The target is a bacterial protein containing a transcription elongation factor GreA/GreB C-terminal domain.

Target sequence: MDKRKVVERIQEYLAAELKAASTSSSPDAEQAAAELSRLQLMYRFLPIRELGAEDVVCPAALVELQFGAARAFYFIAPQGGGLITEVDGHPVQVLTPRSPIGEALMGRRVGDRVQVQTRGGVREYMVLSIR

Starting nanobody, numbered sequentially along its chain: EVQLVESGGGLVQPGGSLRLSCAASGVTLSSTNMGWFRQAPGKGREFVATHQGGYVSDRTNYADSVKGRFTISRDNAGNSVYLQMNSLRAEDTAVYYCLFVDGDFFDDSDEPSYWGQGTQVTVSS

Here is the predicted structure of the unmutated complex.
């Protein structure tokens, strides 16, 4: 999975939201457009570095986790959590370092077990890859 | 406690249709980030579809293998998601899991996704 495609998906989402905001007369749409424009600019200049097995989870990392029998991909973005997108048939959830999962993942290595407190209880993840 | 309950699975012939439902309980979600995964025997879980809440409008995404045949939608009341599956093929045979993600794009309060227990879909002649 190429993490540059994740950034492309985020940019596509932001562009679509900006277009929708520009055709709305709502005051909320005008404020949203300003925030969306700021994020679009941030993602245009986001430094992307290739990571591997010897690296730690950091901003702009694409992390694969195991949770029970399931696997999930998380992209650690400076801003813009909560987005779910798809790259190469795989879902990718966008998180920030400041989210509960993001805080637990920052600085972890491949093979680490990570516990995250959720409203459904404590979840345990294992870091499978960092890209 | 957050619980997701899938329903609507079953046995269907190739070319047939099914509609899956997933309802969240135990939390009121302000976000509509919802989706479906599936897992075929002997394979890993595979993304099927998402319904992503937008600032101004909602977005849907589909796996290439289901585009044009499957449609994700949600209840206007906000806590349920549906998957309409048309033109079913043997390759669609899998356990289908629904997914909820609580959070929004501009907020640092995101939690890990919540998963249902799954509903079996079998496409066989």
């Amino acid at each position: 999975m190429d993490k540059r495609k994740v950034v492309e998906r985020i940019q596509e989402y932001l562009a679509a939201e900006l277009k929708a905001a520009s055709t709305s007369s709502s005051p909320d749409a005008e404020q949203a457009a300003a925030e969306l424009s700021r994020l679009q600019l941030m993602y245009r200049f986001l430094p992307i570095r290739e990571l591997g097995a010897e690296d730690v989870v950091c901003p702009a990392a694409l992390v694969e986790l195991q949770f029970g029998a399931a696997r999930a991909f998380y992209f650690i973005a400076p801003q813009g959590g909560g987005l779910i997108t798809e790259v190469d048939g795989h879902p990718v959830q966008v998180l920030t370092p400041r989210s509960p999962i993001g805080e637990a993942l920052m600085g972890r290595r491949v093979g680490d077990r990570v516990q995250v407190q959720t409203r459904g209880g404590v979840r345990e993840y294992m870091v499978l890859s960092i890209r | 406690e957050v619980q997701l309950v899938e329903s609507g699975g079953g046995l269907v012939q190739p070319g047939g249709s099914l509609r899956l439902s997933c309802a969240a309980s135990g939390v009121t979600l302000s976000s509509t980030n919802m989706g479906w995964f599936r897992q075929a025997p002997g394979k890993g879980r595979e993304f099927v579809a998402t319904h992503q809440g937008g600032y101004v409008s909602d977005r849907t995404n589909y796996a290439d293998s289901v585009k044009g045949r499957f449609t994700i939608s949600r209840d206007n009341a906000g806590n349920s998601v549906y998957l309409q599956m048309n033109s079913l093929r043997a390759e669609d045979t899998a356990v289908y899991y629904c997914l909820f993600v609580d959070g929004d794009f501009f907020d640092d309060s995101d939690e890990p996704s919540y998963w249902g227990q799954g509903t079996q879909v079998t496409v066989s002649s």

All structures and effects here are computed, not measured, and real binding may differ.

## Step 1: Q52K

The binder's Q52, in CDR2, rests against target L83 and I84 and hydrogen-bonds to the I84 backbone. How would you rate Q52K for binding?

Neutral, the prediction suggests, so the parent sequence stays. Lysine keeps only the L83 contact, hinting that glutamine's hold on I84 contributes little.

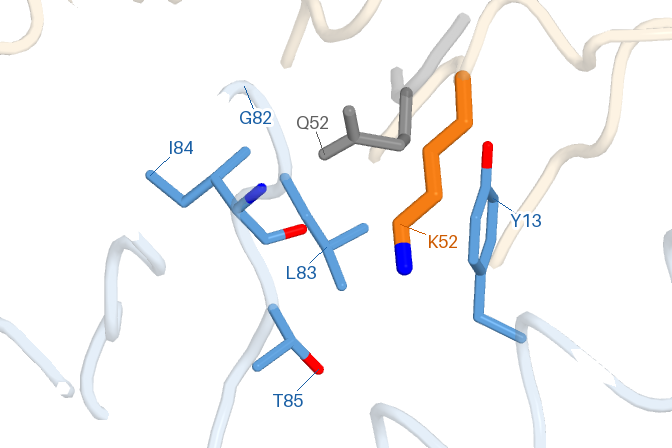
Q52K near target L83 and I84, with the old side chain gray, the new one orange and target residues blue. The close-ups each come from a single predicted structure, whose polar contacts are dashed; the description keeps to bonds found in a majority of the models.

## Step 2: G53Y and D110G

In the binder, G53 grazes target Y13, while CDR3's D110 touches target G81 and L95 and hydrogen-bonds to the G82 backbone. Will the G53Y, D110G variant bind worse?

No, it is predicted to bind about equally, and neither mutation is kept. Y53 gains a backbone hydrogen bond to target Y13, while G110 merely brushes S99 and P100. Gain and loss may cancel, or both may be minor.

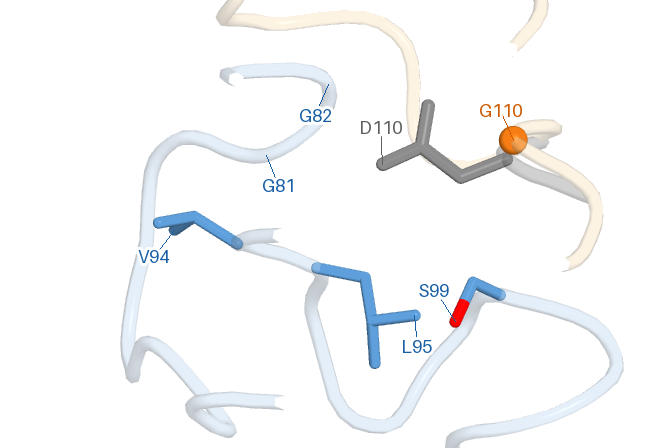
D110G near target G81, G82 and L95.

## Step 3: Y55F and R59K

Binder Y55 contacts target A32 and L36, and its backbone hydrogen-bonds to E17. Binder R59 forms a salt bridge with target E17 and hydrogen-bonds to the A16 backbone. Do Y55F and R59K weaken or strengthen binding?

Neither: modelled binding is steady, and the parent sequence stands. F55 retains the E17 and A32 contacts, but K59 only skims target Y13. The salt bridge seems dispensable here.

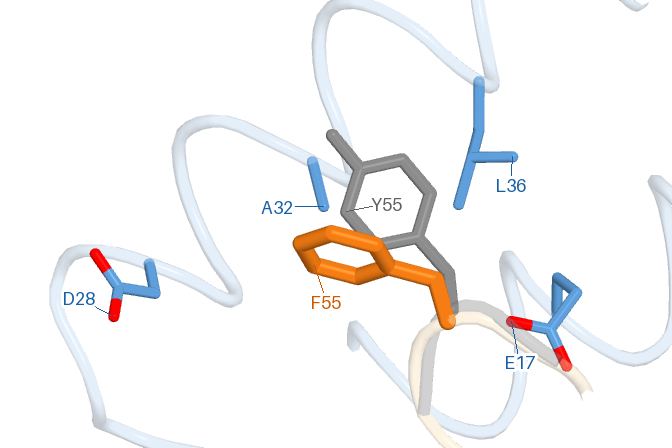
Y55F near target E17, A32 and L36.

## Step 4: P112Y

The binder's P112, in CDR3, lies against target I101 and T118. Does P112Y favour or disfavour binding?

It favours binding in the prediction and is carried forward. Tyrosine spreads across target P100, T118 and R119, and binder S113 gains a hydrogen bond to target Q93. The broad ring probably covers this surface better, and removing proline may free the loop to settle.

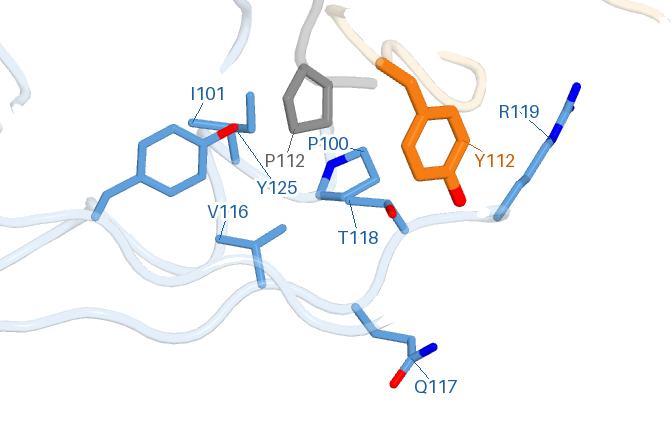
P112Y near target P100, I101, T118 and R119.

## Step 5: Q52N and E111Q

Binder Q52 still touches and hydrogen-bonds to target I84. Binder E111 now sits against target G81 and S99, hydrogen-bonding to the G81 and G82 backbones. Does binding rise after Q52N and E111Q?

Yes, predicted binding rises sharply, and both join the parent sequence. N52 keeps the I84 backbone bond and touches L83, while Q111 bonds to the G81 and T96 backbones. A neutral amide can donate hydrogen bonds and costs less to bury than a carboxylate, which may help at 111, though neither mutation is tested alone.

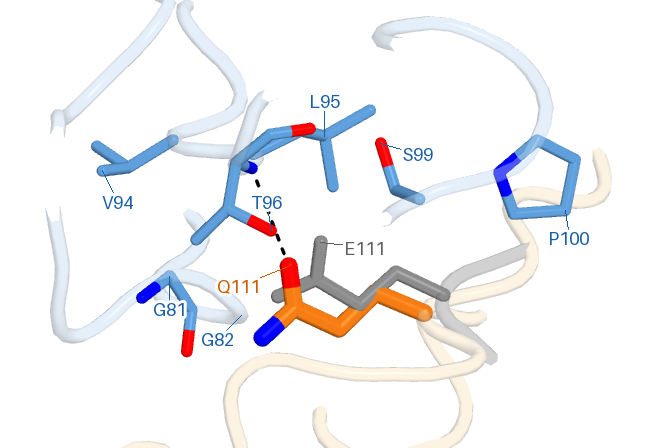
E111Q near target G81, G82, T96 and S99.

## Step 6: Y114Q

Binder Y114 makes only glancing contact with the target's T118–G120 loop. Is the binder improved by Y114Q?

The prediction says so, and the mutation stays. Glutamine hydrogen-bonds to the target's G120 backbone, and binder V2 pairs backbone to backbone with target R119. A slimmer polar side chain may let the nanobody's N-terminus approach this loop.

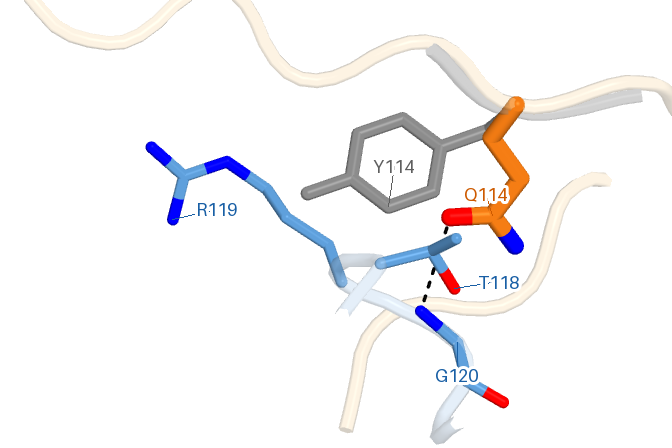
Y114Q near target T118, R119 and G120.

## Step 7: F106V and Y112F

Binder F106 leans on the target's helical L36 and L39, while binder Y112 covers target P100 and Q117–R119. How would you rate F106V with Y112F?

Harmful, according to the prediction, so both are dropped. V106 touches target E35 and L36, and F112 shifts to T118–G120, leaving P100 and Q117. Losing the hydroxyl may reposition the ring, but the two effects cannot be separated here.

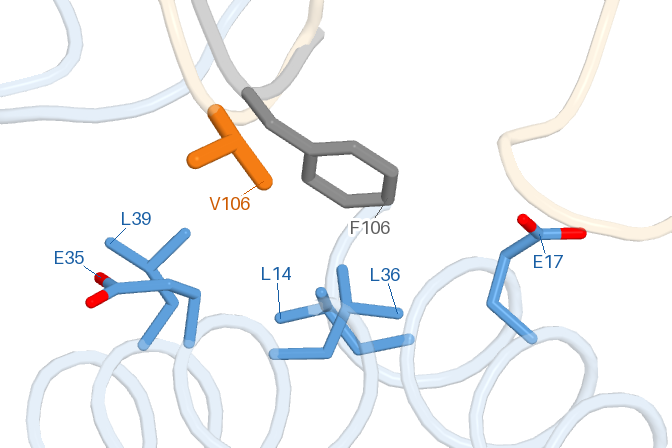
F106V near target E35, L36 and L39.

## Step 8: V101Y

The binder's V101, in CDR3, nestles against target G82 and I84. Will the V101Y variant bind worse?

Yes, it is predicted to bind far worse and is discarded. Tyrosine touches target G82–I84, Q93 and V94 and hydrogen-bonds to the G82 and V94 backbones, but binder E1 and V2 lose their hold on target G120 and R119. Its bulk may lever the binder out of position, outweighing the added local contacts.

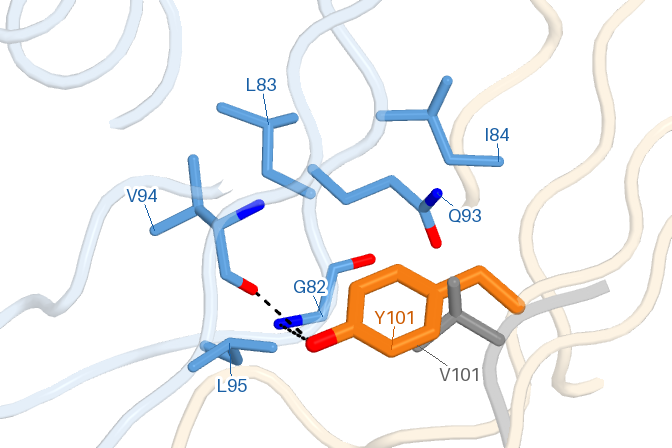
V101Y near target G82, I84, Q93 and V94.

## Step 9: M34V

Binder M34, in CDR1, hardly reaches target I84. Does M34V weaken or strengthen binding?

It weakens predicted binding, so methionine stays. Valine is just as marginal to I84, so direct contacts do not explain the result. This position usually faces the nanobody core, and shrinking it may disturb the loops: binder V2 loses its bond to target R119, and binder D108 its bond to target G80.

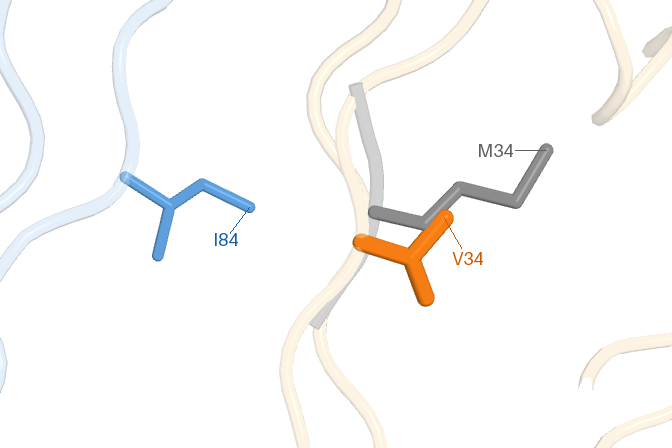
M34V near target I84.

## Step 10: G54T

Binder G54 lightly brushes target Y13 and E17. Does G54T favour or disfavour binding?

It does neither in the model and is not kept. Threonine touches and hydrogen-bonds to target E17, but binder G53 loses its bond to target Y13, and binder R59 makes less contact with that helix. This looks like an even trade.

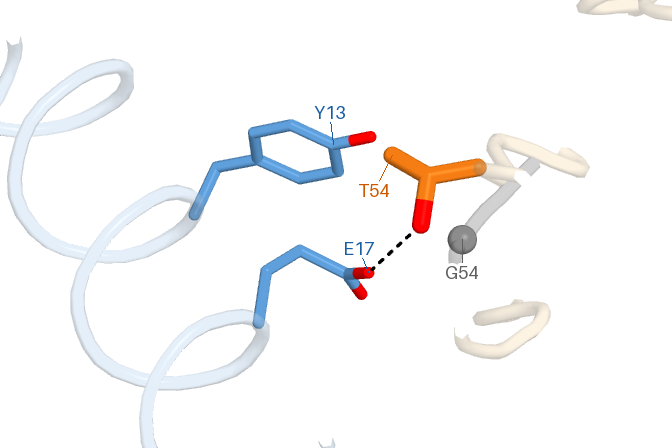
G54T near target Y13 and E17.

## Step 11: F106M

The binder's F106 ring rests on target L36 and L39. Does binding rise after F106M?

No, computed binding stays flat, and the parent sequence is unchanged. Flexible methionine keeps both leucine contacts and reaches target A32 and E35 too. Covering more of this helix apparently adds little.

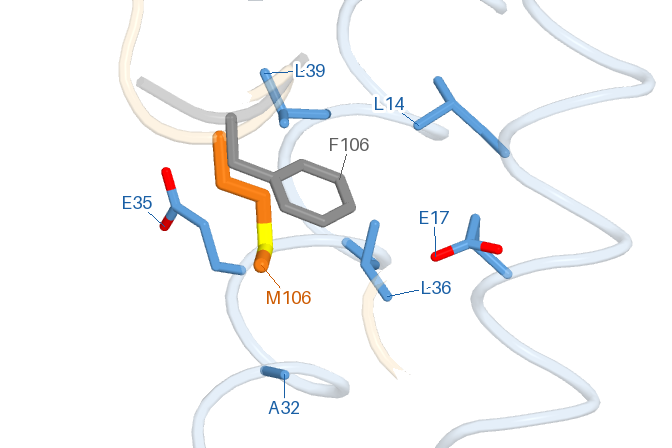
F106M near target A32, E35, L36 and L39.

## Step 12: S109E and Q114Y

Binder S109 has no lasting target contact, while binder Q114 hydrogen-bonds to the target's G120 backbone. Is the binder improved by S109E and Q114Y?

It appears not; predicted binding worsens, and both are dropped. E109 meets target R98, but Y114 only grazes R119, and binder V2 loses its contacts there. Undoing step 6 is the likelier cause, since that step isolated glutamine's advantage.

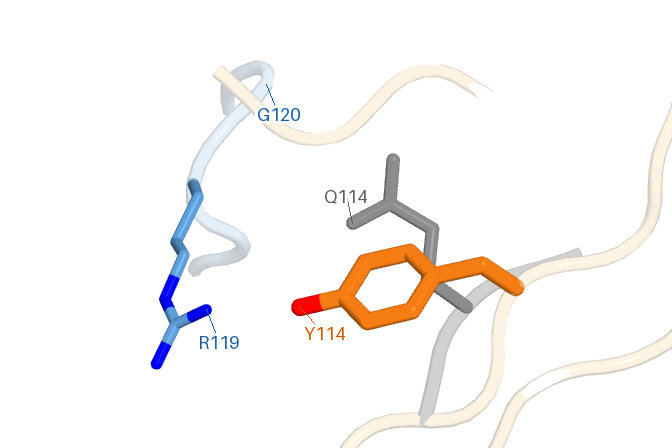
Q114Y near target R119 and G120.

## Step 13: Q111D and S113H

Binder Q111 hydrogen-bonds to the target's G81 and T96 backbones and touches L95. Binder S113 hydrogen-bonds to target Q93. How would you rate Q111D with S113H?

Harmful, by prediction, so neither is kept. H113 retains the Q93 bond and adds target Y74, I101 and R123, but D111 loses both backbone bonds and only skims nearby residues. A short, charged side chain may suit this site poorly, consistent with step 5, although histidine's bulk could also contribute.

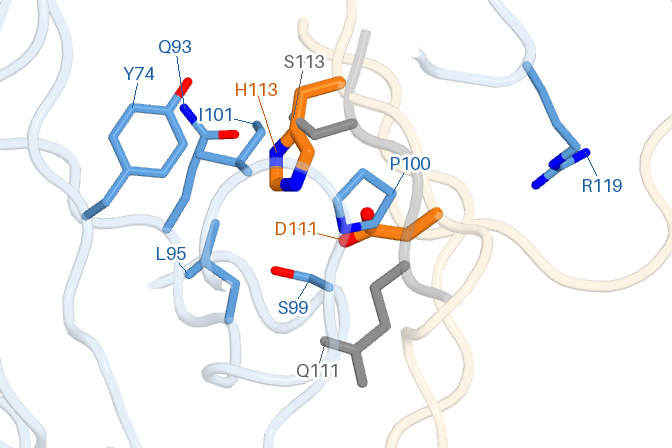
Q111D and S113H near target Y74, Q93, L95 and I101.

## Step 14: F106G

Binder F106 still contacts target L36 and L39. Will the F106G variant bind worse?

No, about equally in the prediction, and the parent sequence remains. Glycine gives up both leucines and just brushes target G80 and G81. That hydrophobic contact seems optional, which points toward Y112F in step 7 without ruling out a valine-specific penalty.

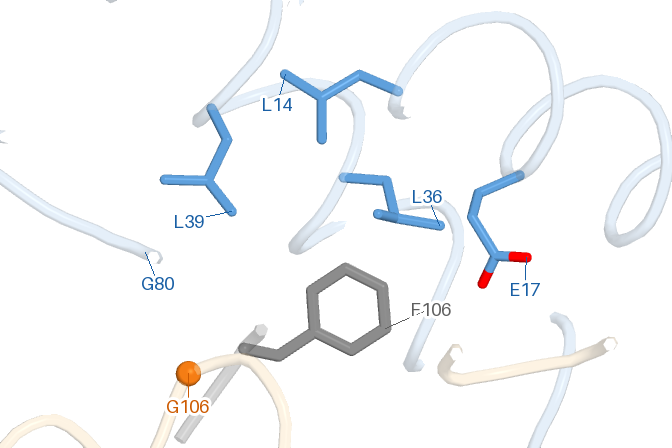
F106G near target L36, L39 and G80.

## Step 15: Y55V

Binder Y55 touches target A32 and hydrogen-bonds to E17 through its backbone. Does Y55V weaken or strengthen binding?

Neither; expected binding holds steady, and tyrosine stays. Valine preserves both interactions, suggesting that the ring is unnecessary.

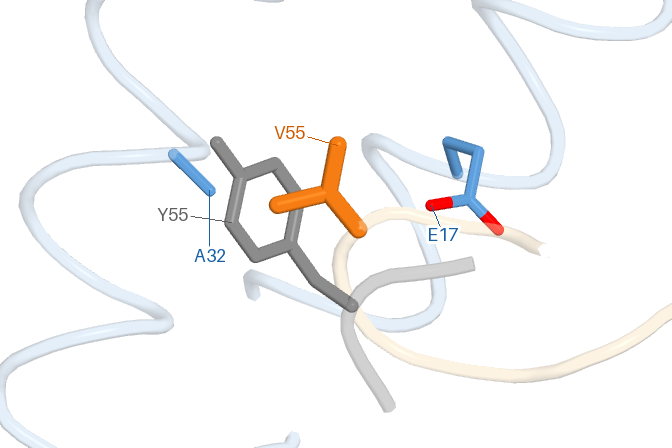
Y55V near target E17 and A32.

## What this target wants

The best design comes from step 6, carries Q52N, E111Q, P112Y and Y114Q, and is predicted to bind far better than the starting nanobody.

Final sequence: EVQLVESGGGLVQPGGSLRLSCAASGVTLSSTNMGWFRQAPGKGREFVATHNGGYVSDRTNYADSVKGRFTISRDNAGNSVYLQMNSLRAEDTAVYYCLFVDGDFFDDSDQYSQWGQGTQVTVSS

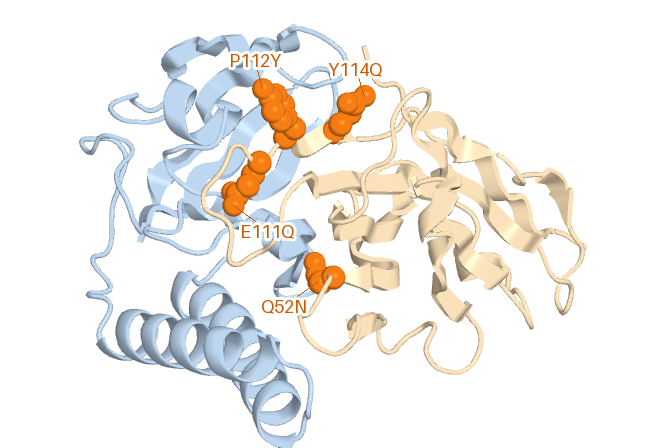
The final complex, with the target pale blue, the binder pale orange and side chains that differ from the start as orange spheres.

The predictions favour a CDR3 fitted closely to the target's loops. That means tyrosine at binder 112 over target P100 and Q117–R119, and glutamine at 114 bonding to the G120 backbone. They also favour the pairing of binder N52 and Q111, neutral amides that bond to the target backbone at I84 and at G81 and T96, respectively.

The modelled interface also includes binder N33, F37, L99 and V101 around target I84, and the aromatic binder F105 against target Y13, L14 and L83. Acidic binder D102 and D108 pair with target R119 and R98. Of these positions only 101 is varied, and it appears to need a compact side chain.

Binder positions 54, 55 and 106, which face the target's helices, tolerate the single mutations tried without predicted gain. The predictions argue against a bulky ring at 101, valine at 34 and tyrosine at 114. Less certainly, because they come paired with other mutations, they also disfavour an acid at 111 and removal of the hydroxyl at 112.